Scientist: The target is large ribosomal subunit protein uL30m from Tremellomycetes: MLPSSSRLSAPTHHLITLLRAPIGLPPVASRTLESLGLYRRHQSVLHRFDPTVAGKILRVKELVGVRNVSEEEGNRAIWMSTRGRKEGSGVEVSGRAYGGGKGAEA

The starting minibinder is: SEREMMYQVLYALLFMPGMRRKVGVSEEDVDPENFDSYEDLVNYVMRKRGLSFDQLMEIAEEFIAEMRAAG

Colleague: All structures and binding effects here are computed, not measured.

Scientist: What does A12→L/F15→Q/Y38→E do to the binder? Its A12 and F15 rest on target F49, and its Y38 lies against target L8 and N68.

Colleague: Predicted binding is greatly reduced, so the starting design remains the current lead. No reliable pose emerges. Crowding at position 12 or the loss of either aromatic ring could be responsible.

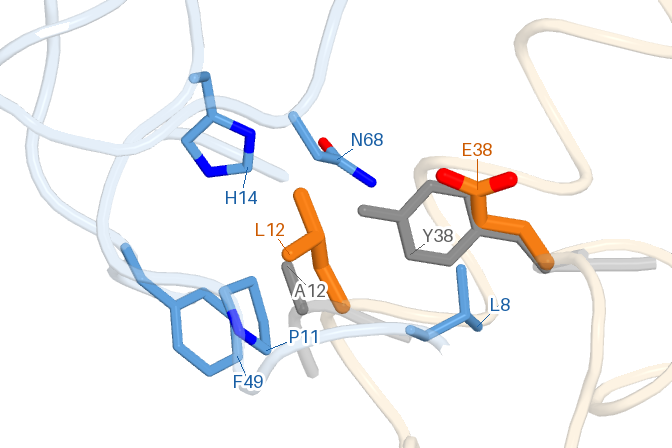
Binder swaps A12→L/Y38→E near target L8, F49 and N68, with old side chains gray, new ones orange and target residues blue. The close-ups each come from a single predicted structure, whose polar contacts are dashed; the text counts only contacts that most of the models share.

Scientist: What about M67→A? That binder methionine touches target P51.

Colleague: The design ranks about the same, and the swap is not kept. Alanine still reaches P51, suggesting that this contact doesn't need a long side chain.

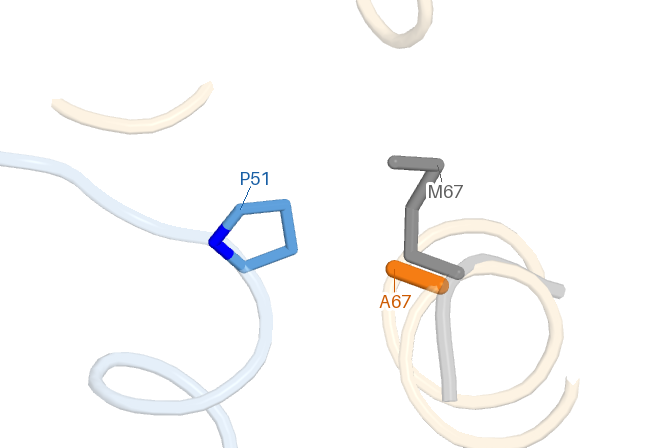
Binder swap M67→A beside target P51.

Scientist: The binder ends in G71, which has no steady contact with the target. How does G71→Q fare?

Colleague: It gives a large predicted gain and becomes the current lead. Q71 hydrogen-bonds to target T52, and elsewhere binder M5 picks up target G65. Glutamine probably helps by offering a polar side chain where glycine has none.

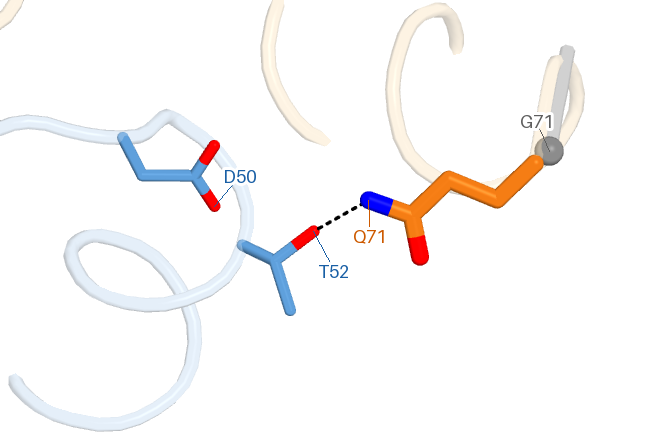
Binder swap G71→Q with target D50 and T52.

Scientist: And M6→E/I64→V? Binder M6, in the first helix, sits against target L58, while I64, in the fourth, covers target P51, A54 and G55.

Colleague: The modelled interface deteriorates sharply, and both swaps are dropped. E6 forms a salt bridge with target K61 in place of the L58 contact, V64 retains only G55, and binder Y38 loses target N68. The charge pair may not repay the lost packing, though I can't separate the swaps.

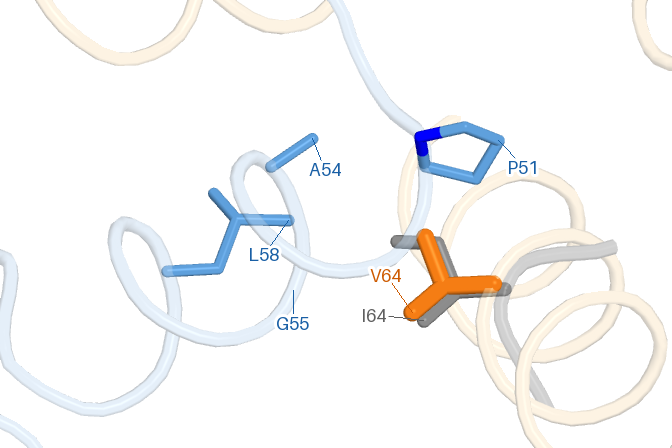
Binder swap I64→V with target P51, A54, G55 and L58.

Scientist: Take A12→V/M67→K, at the binder residues that meet target F49 and P51, respectively.

Colleague: That ranks far worse, so the current lead stands. The binder can't be placed with confidence. Branched valine might crowd F49, or lysine's charge might sit poorly beside the proline.

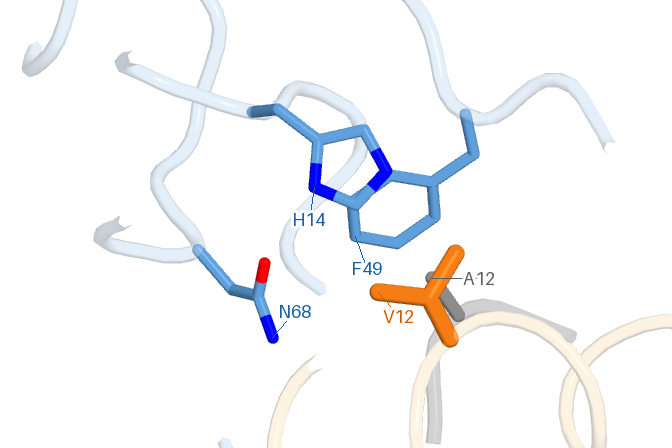
Binder swap A12→V with target H14, F49 and N68.

Scientist: How about M5→L/A12→I? Binder M5 lies along target K61, V64, G65 and V66, and A12 faces target F49.

Colleague: It is a large predicted loss, and neither swap stays. Again there is no dependable pose. Leucine, valine and isoleucine at position 12 all accompany this result, which suggests a tight space, although each comes with other swaps.

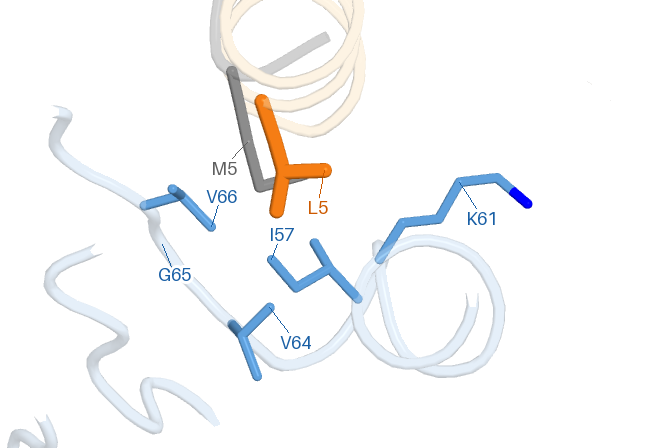
Binder swap M5→L with target K61, V64, G65 and V66.

Scientist: What happens with F15→W/R68→W? Binder F15 contacts target F49, and R68 sits near target R59, another positive charge.

Colleague: The pair is computed to be strongly unfavorable and is set aside. W15 touches target T12 as well as F49, W68 meets target T52, and binder E2 gains a salt bridge to target K61. These contacts don't explain the loss.

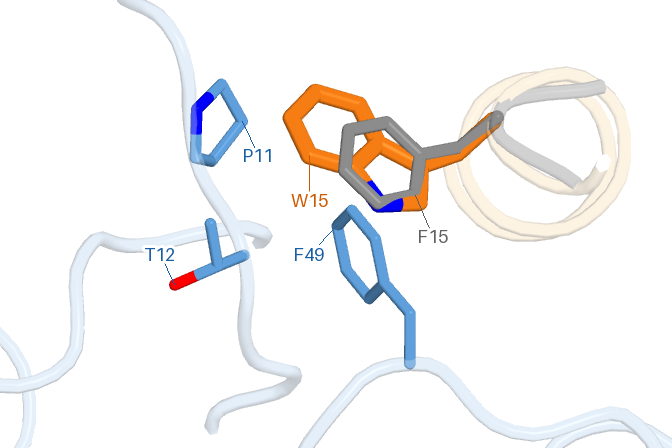
Binder swap F15→W with target P11, T12 and F49.

Scientist: Consider M5→V/Y38→Q. Binder M5 spans target K61 and V64 through V66, and Y38 leans on target L8 and N68.

Colleague: Predicted binding is improved, and both swaps join Q71 in the current lead. V5 keeps K61 and V66, while Q38 both touches and hydrogen-bonds to N68. Binder Q8 adds packing against V66 and a hydrogen bond to N68, although binder M6 and Y11 lose target L58 and F49, respectively. The smaller side chains may let the binder settle against this target strand, but neither swap can take the credit alone.

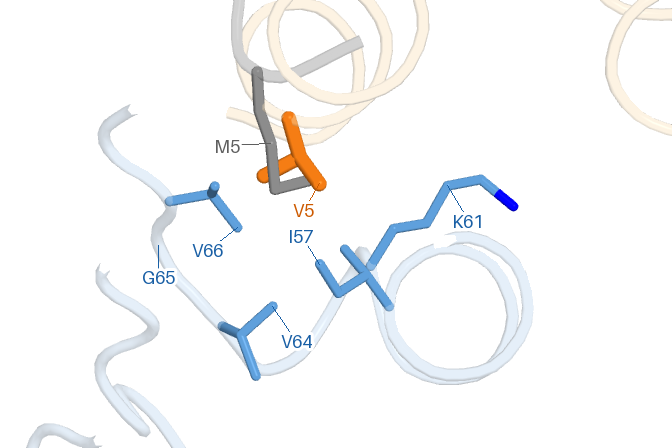
Binder swap M5→V with target K61, V64, G65 and V66.

Scientist: What of V9→Y/M16→V/F63→W? Binder V9 nestles among target A54, I57 and L58, M16 covers target F49, D50 and P51, and F63 also meets P51.

Colleague: The design ranks far below the current lead and goes no further. With no trustworthy pose, I can only suspect that tyrosine is too large against the target helix. The shorter residue at 16 or the bigger ring at 63 could also contribute.

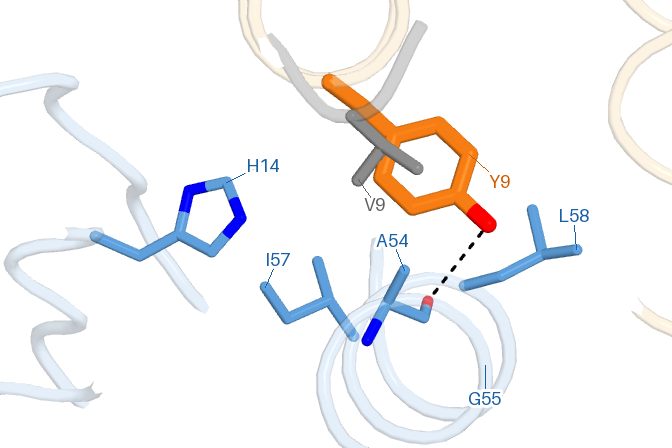
Binder swap V9→Y with target A54, I57 and L58.

Scientist: And E2→D/F63→Y/I64→S? Binder E2 touches target K61 and the similarly negative E62, F63 touches target P51, and I64 now rests on target A54 and G55.

Colleague: Predicted binding is essentially unchanged, so none is adopted. D2 and Y63 keep the same partners, S64 hydrogen-bonds to the backbone of P51, and binder L13 also reaches that proline. These contacts may offset the lost isoleucine packing, so bulk at 64 doesn't seem essential.

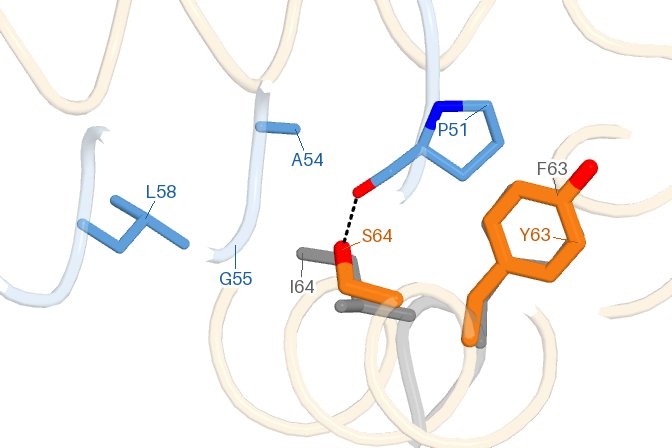
Binder swaps F63→Y/I64→S with target P51, A54 and G55.

Scientist: Binder V5 sits against target K61 and V66. What does V5→E do?

Colleague: It ranks worse, and valine stays. E5 contacts target G65 and V66 and hydrogen-bonds to the V66 backbone, but makes no salt bridge with K61. Taking a carboxylate partly out of water probably costs more than that bond returns.

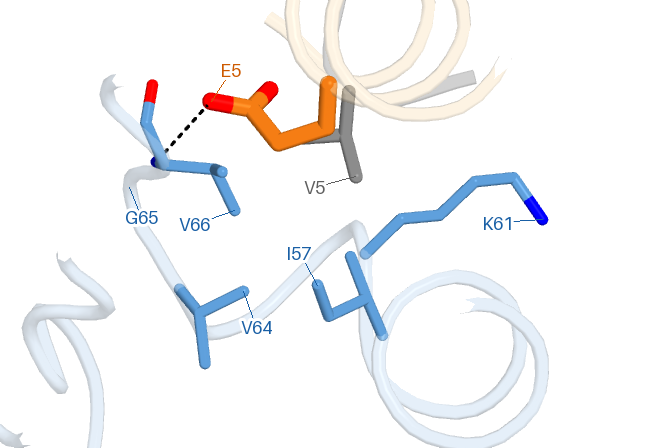
Binder swap V5→E with target K61, G65 and V66.

Scientist: How does E58→A/M67→A compare? Binder E58 has no regular partner on the target, and M67 rests on target P51.

Colleague: It comes out about level, leaving the current lead in place. A58 makes no steady contact either, and A67 still meets P51, which again suggests that methionine's length is dispensable.

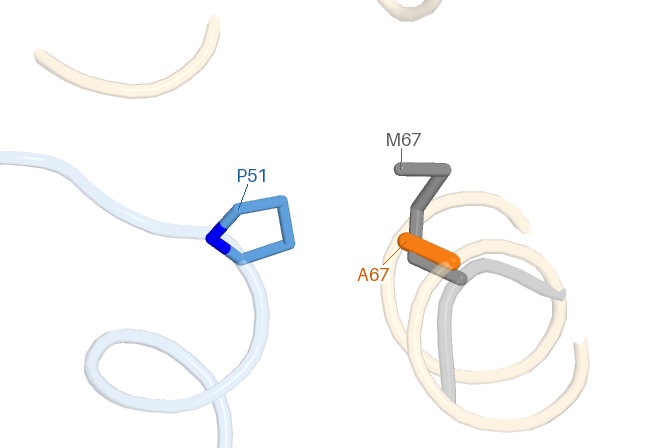
Binder swap M67→A next to target P51.

Scientist: What about F15→M/M67→H/R68→E? Binder F15 and M67 touch target F49 and P51, respectively, while R68 has no stable contact in the current lead.

Colleague: The modelled interface improves, and all three swaps are carried forward. M15 and H67 keep those partners, E68 forms a salt bridge with target R59, and binder Y11 regains F49. Placing a negative charge opposite the arginine is a plausible reason, though no design tests that swap alone.

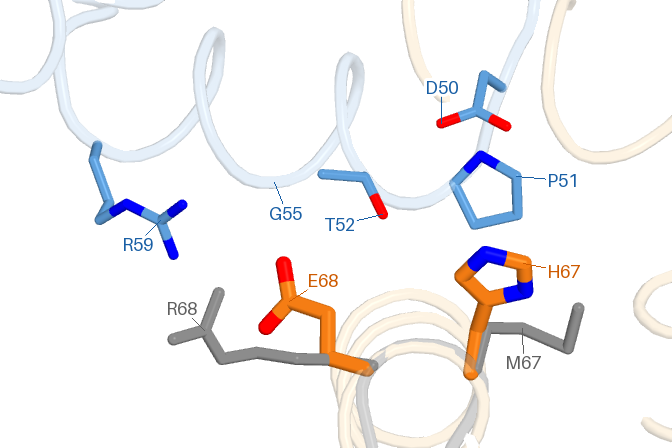
Binder swaps M67→H/R68→E with target P51, T52 and R59.

Scientist: Binder M57 lies against target L58. What follows from M57→E?

Colleague: The swap is computed to be roughly neutral and isn't retained. E57 has no lasting target contact, while binder M6 shifts from target K61 to L58, perhaps filling in for the missing methionine.

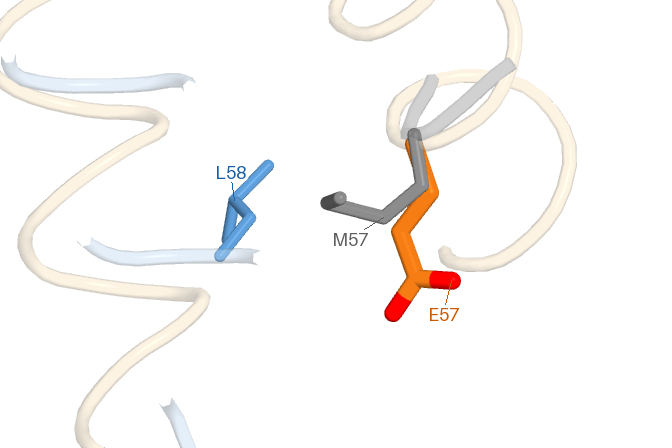
Binder swap M57→E beside target L58.

Scientist: And V5→I/E68→F? Binder V5 contacts target K61 and V66, and E68 pairs with target R59.

Colleague: That is a predicted loss, so the current lead holds. I5 adds target V64, but binder Q8 stops packing against V66. F68 lies on target T52 and G55, and the salt bridge is gone. Losing the charge pair may be the cause, though the larger residue at 5 could share the blame.

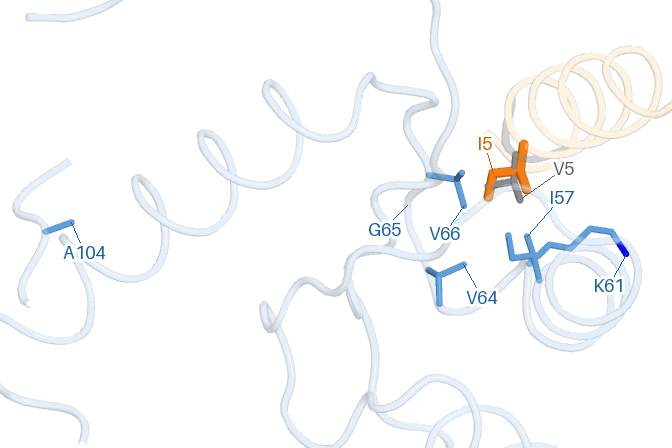
Binder swap V5→I with target K61, V64 and V66.

Scientist: How does V25→I/Q38→V do? Binder V25 is in a loop with no consistent target contact, and Q38 touches and hydrogen-bonds to target N68.

Colleague: The ranking hardly moves, and neither swap is taken up. I25 also finds no steady partner, and V38 only grazes N68. The Q38 hydrogen bond therefore seems to matter little by itself.

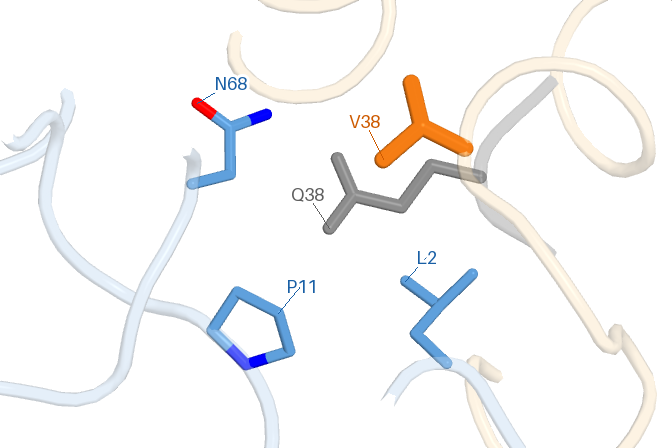
Binder swap Q38→V with target L2, P11 and N68.

Scientist: Which design ranks best overall?

Colleague: The one carrying M5→V/F15→M/Y38→Q/M67→H/R68→E/G71→Q. It ranks far better than the start and has a confidently predicted interface. Its sequence is: SEREVMYQVLYALLMMPGMRRKVGVSEEDVDPENFDSQEDLVNYVMRKRGLSFDQLMEIAEEFIAEHEAAQ

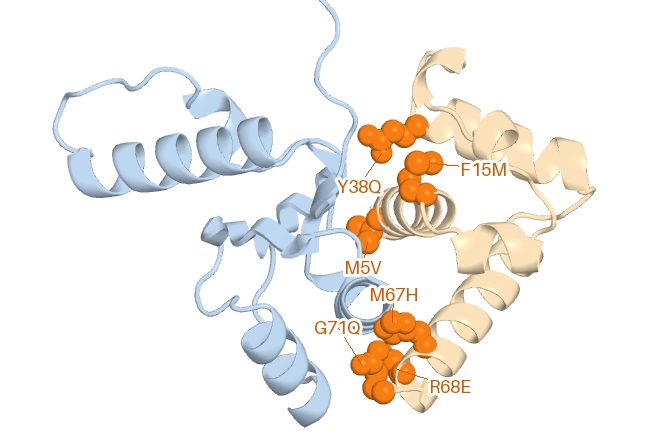
The whole final complex, with the target pale blue, the binder pale orange and side chains that differ from the start as orange spheres.

Scientist: So what does this target want from a binder?

Colleague: The predictions favor compact nonpolar side chains along the binder's first helix: V5 against target K61 and V66, V9 against target A54, I57 and L58, and A12 against target F49. Larger binder residues Y11, M15 and M16 surround F49, while binder Q8 hydrogen-bonds to target N68. Binder positions 63 and 67 cover target P51 and accept some variation, as do 38, 57 and 64 at their own sites.

Near the binder's C-terminus, the predictions favor polar residues, with glutamate at 68 opposite target R59 and glutamine at 71. G71→Q is the only predicted gain traced to a single swap, although its hydrogen bond to target T52 is not among the final design's modelled contacts.

They argue against glutamate at binder position 5. Larger side chains at 9 or 12 and aromatic rings at 68 also look best avoided, with less certainty, because those appear only alongside other swaps.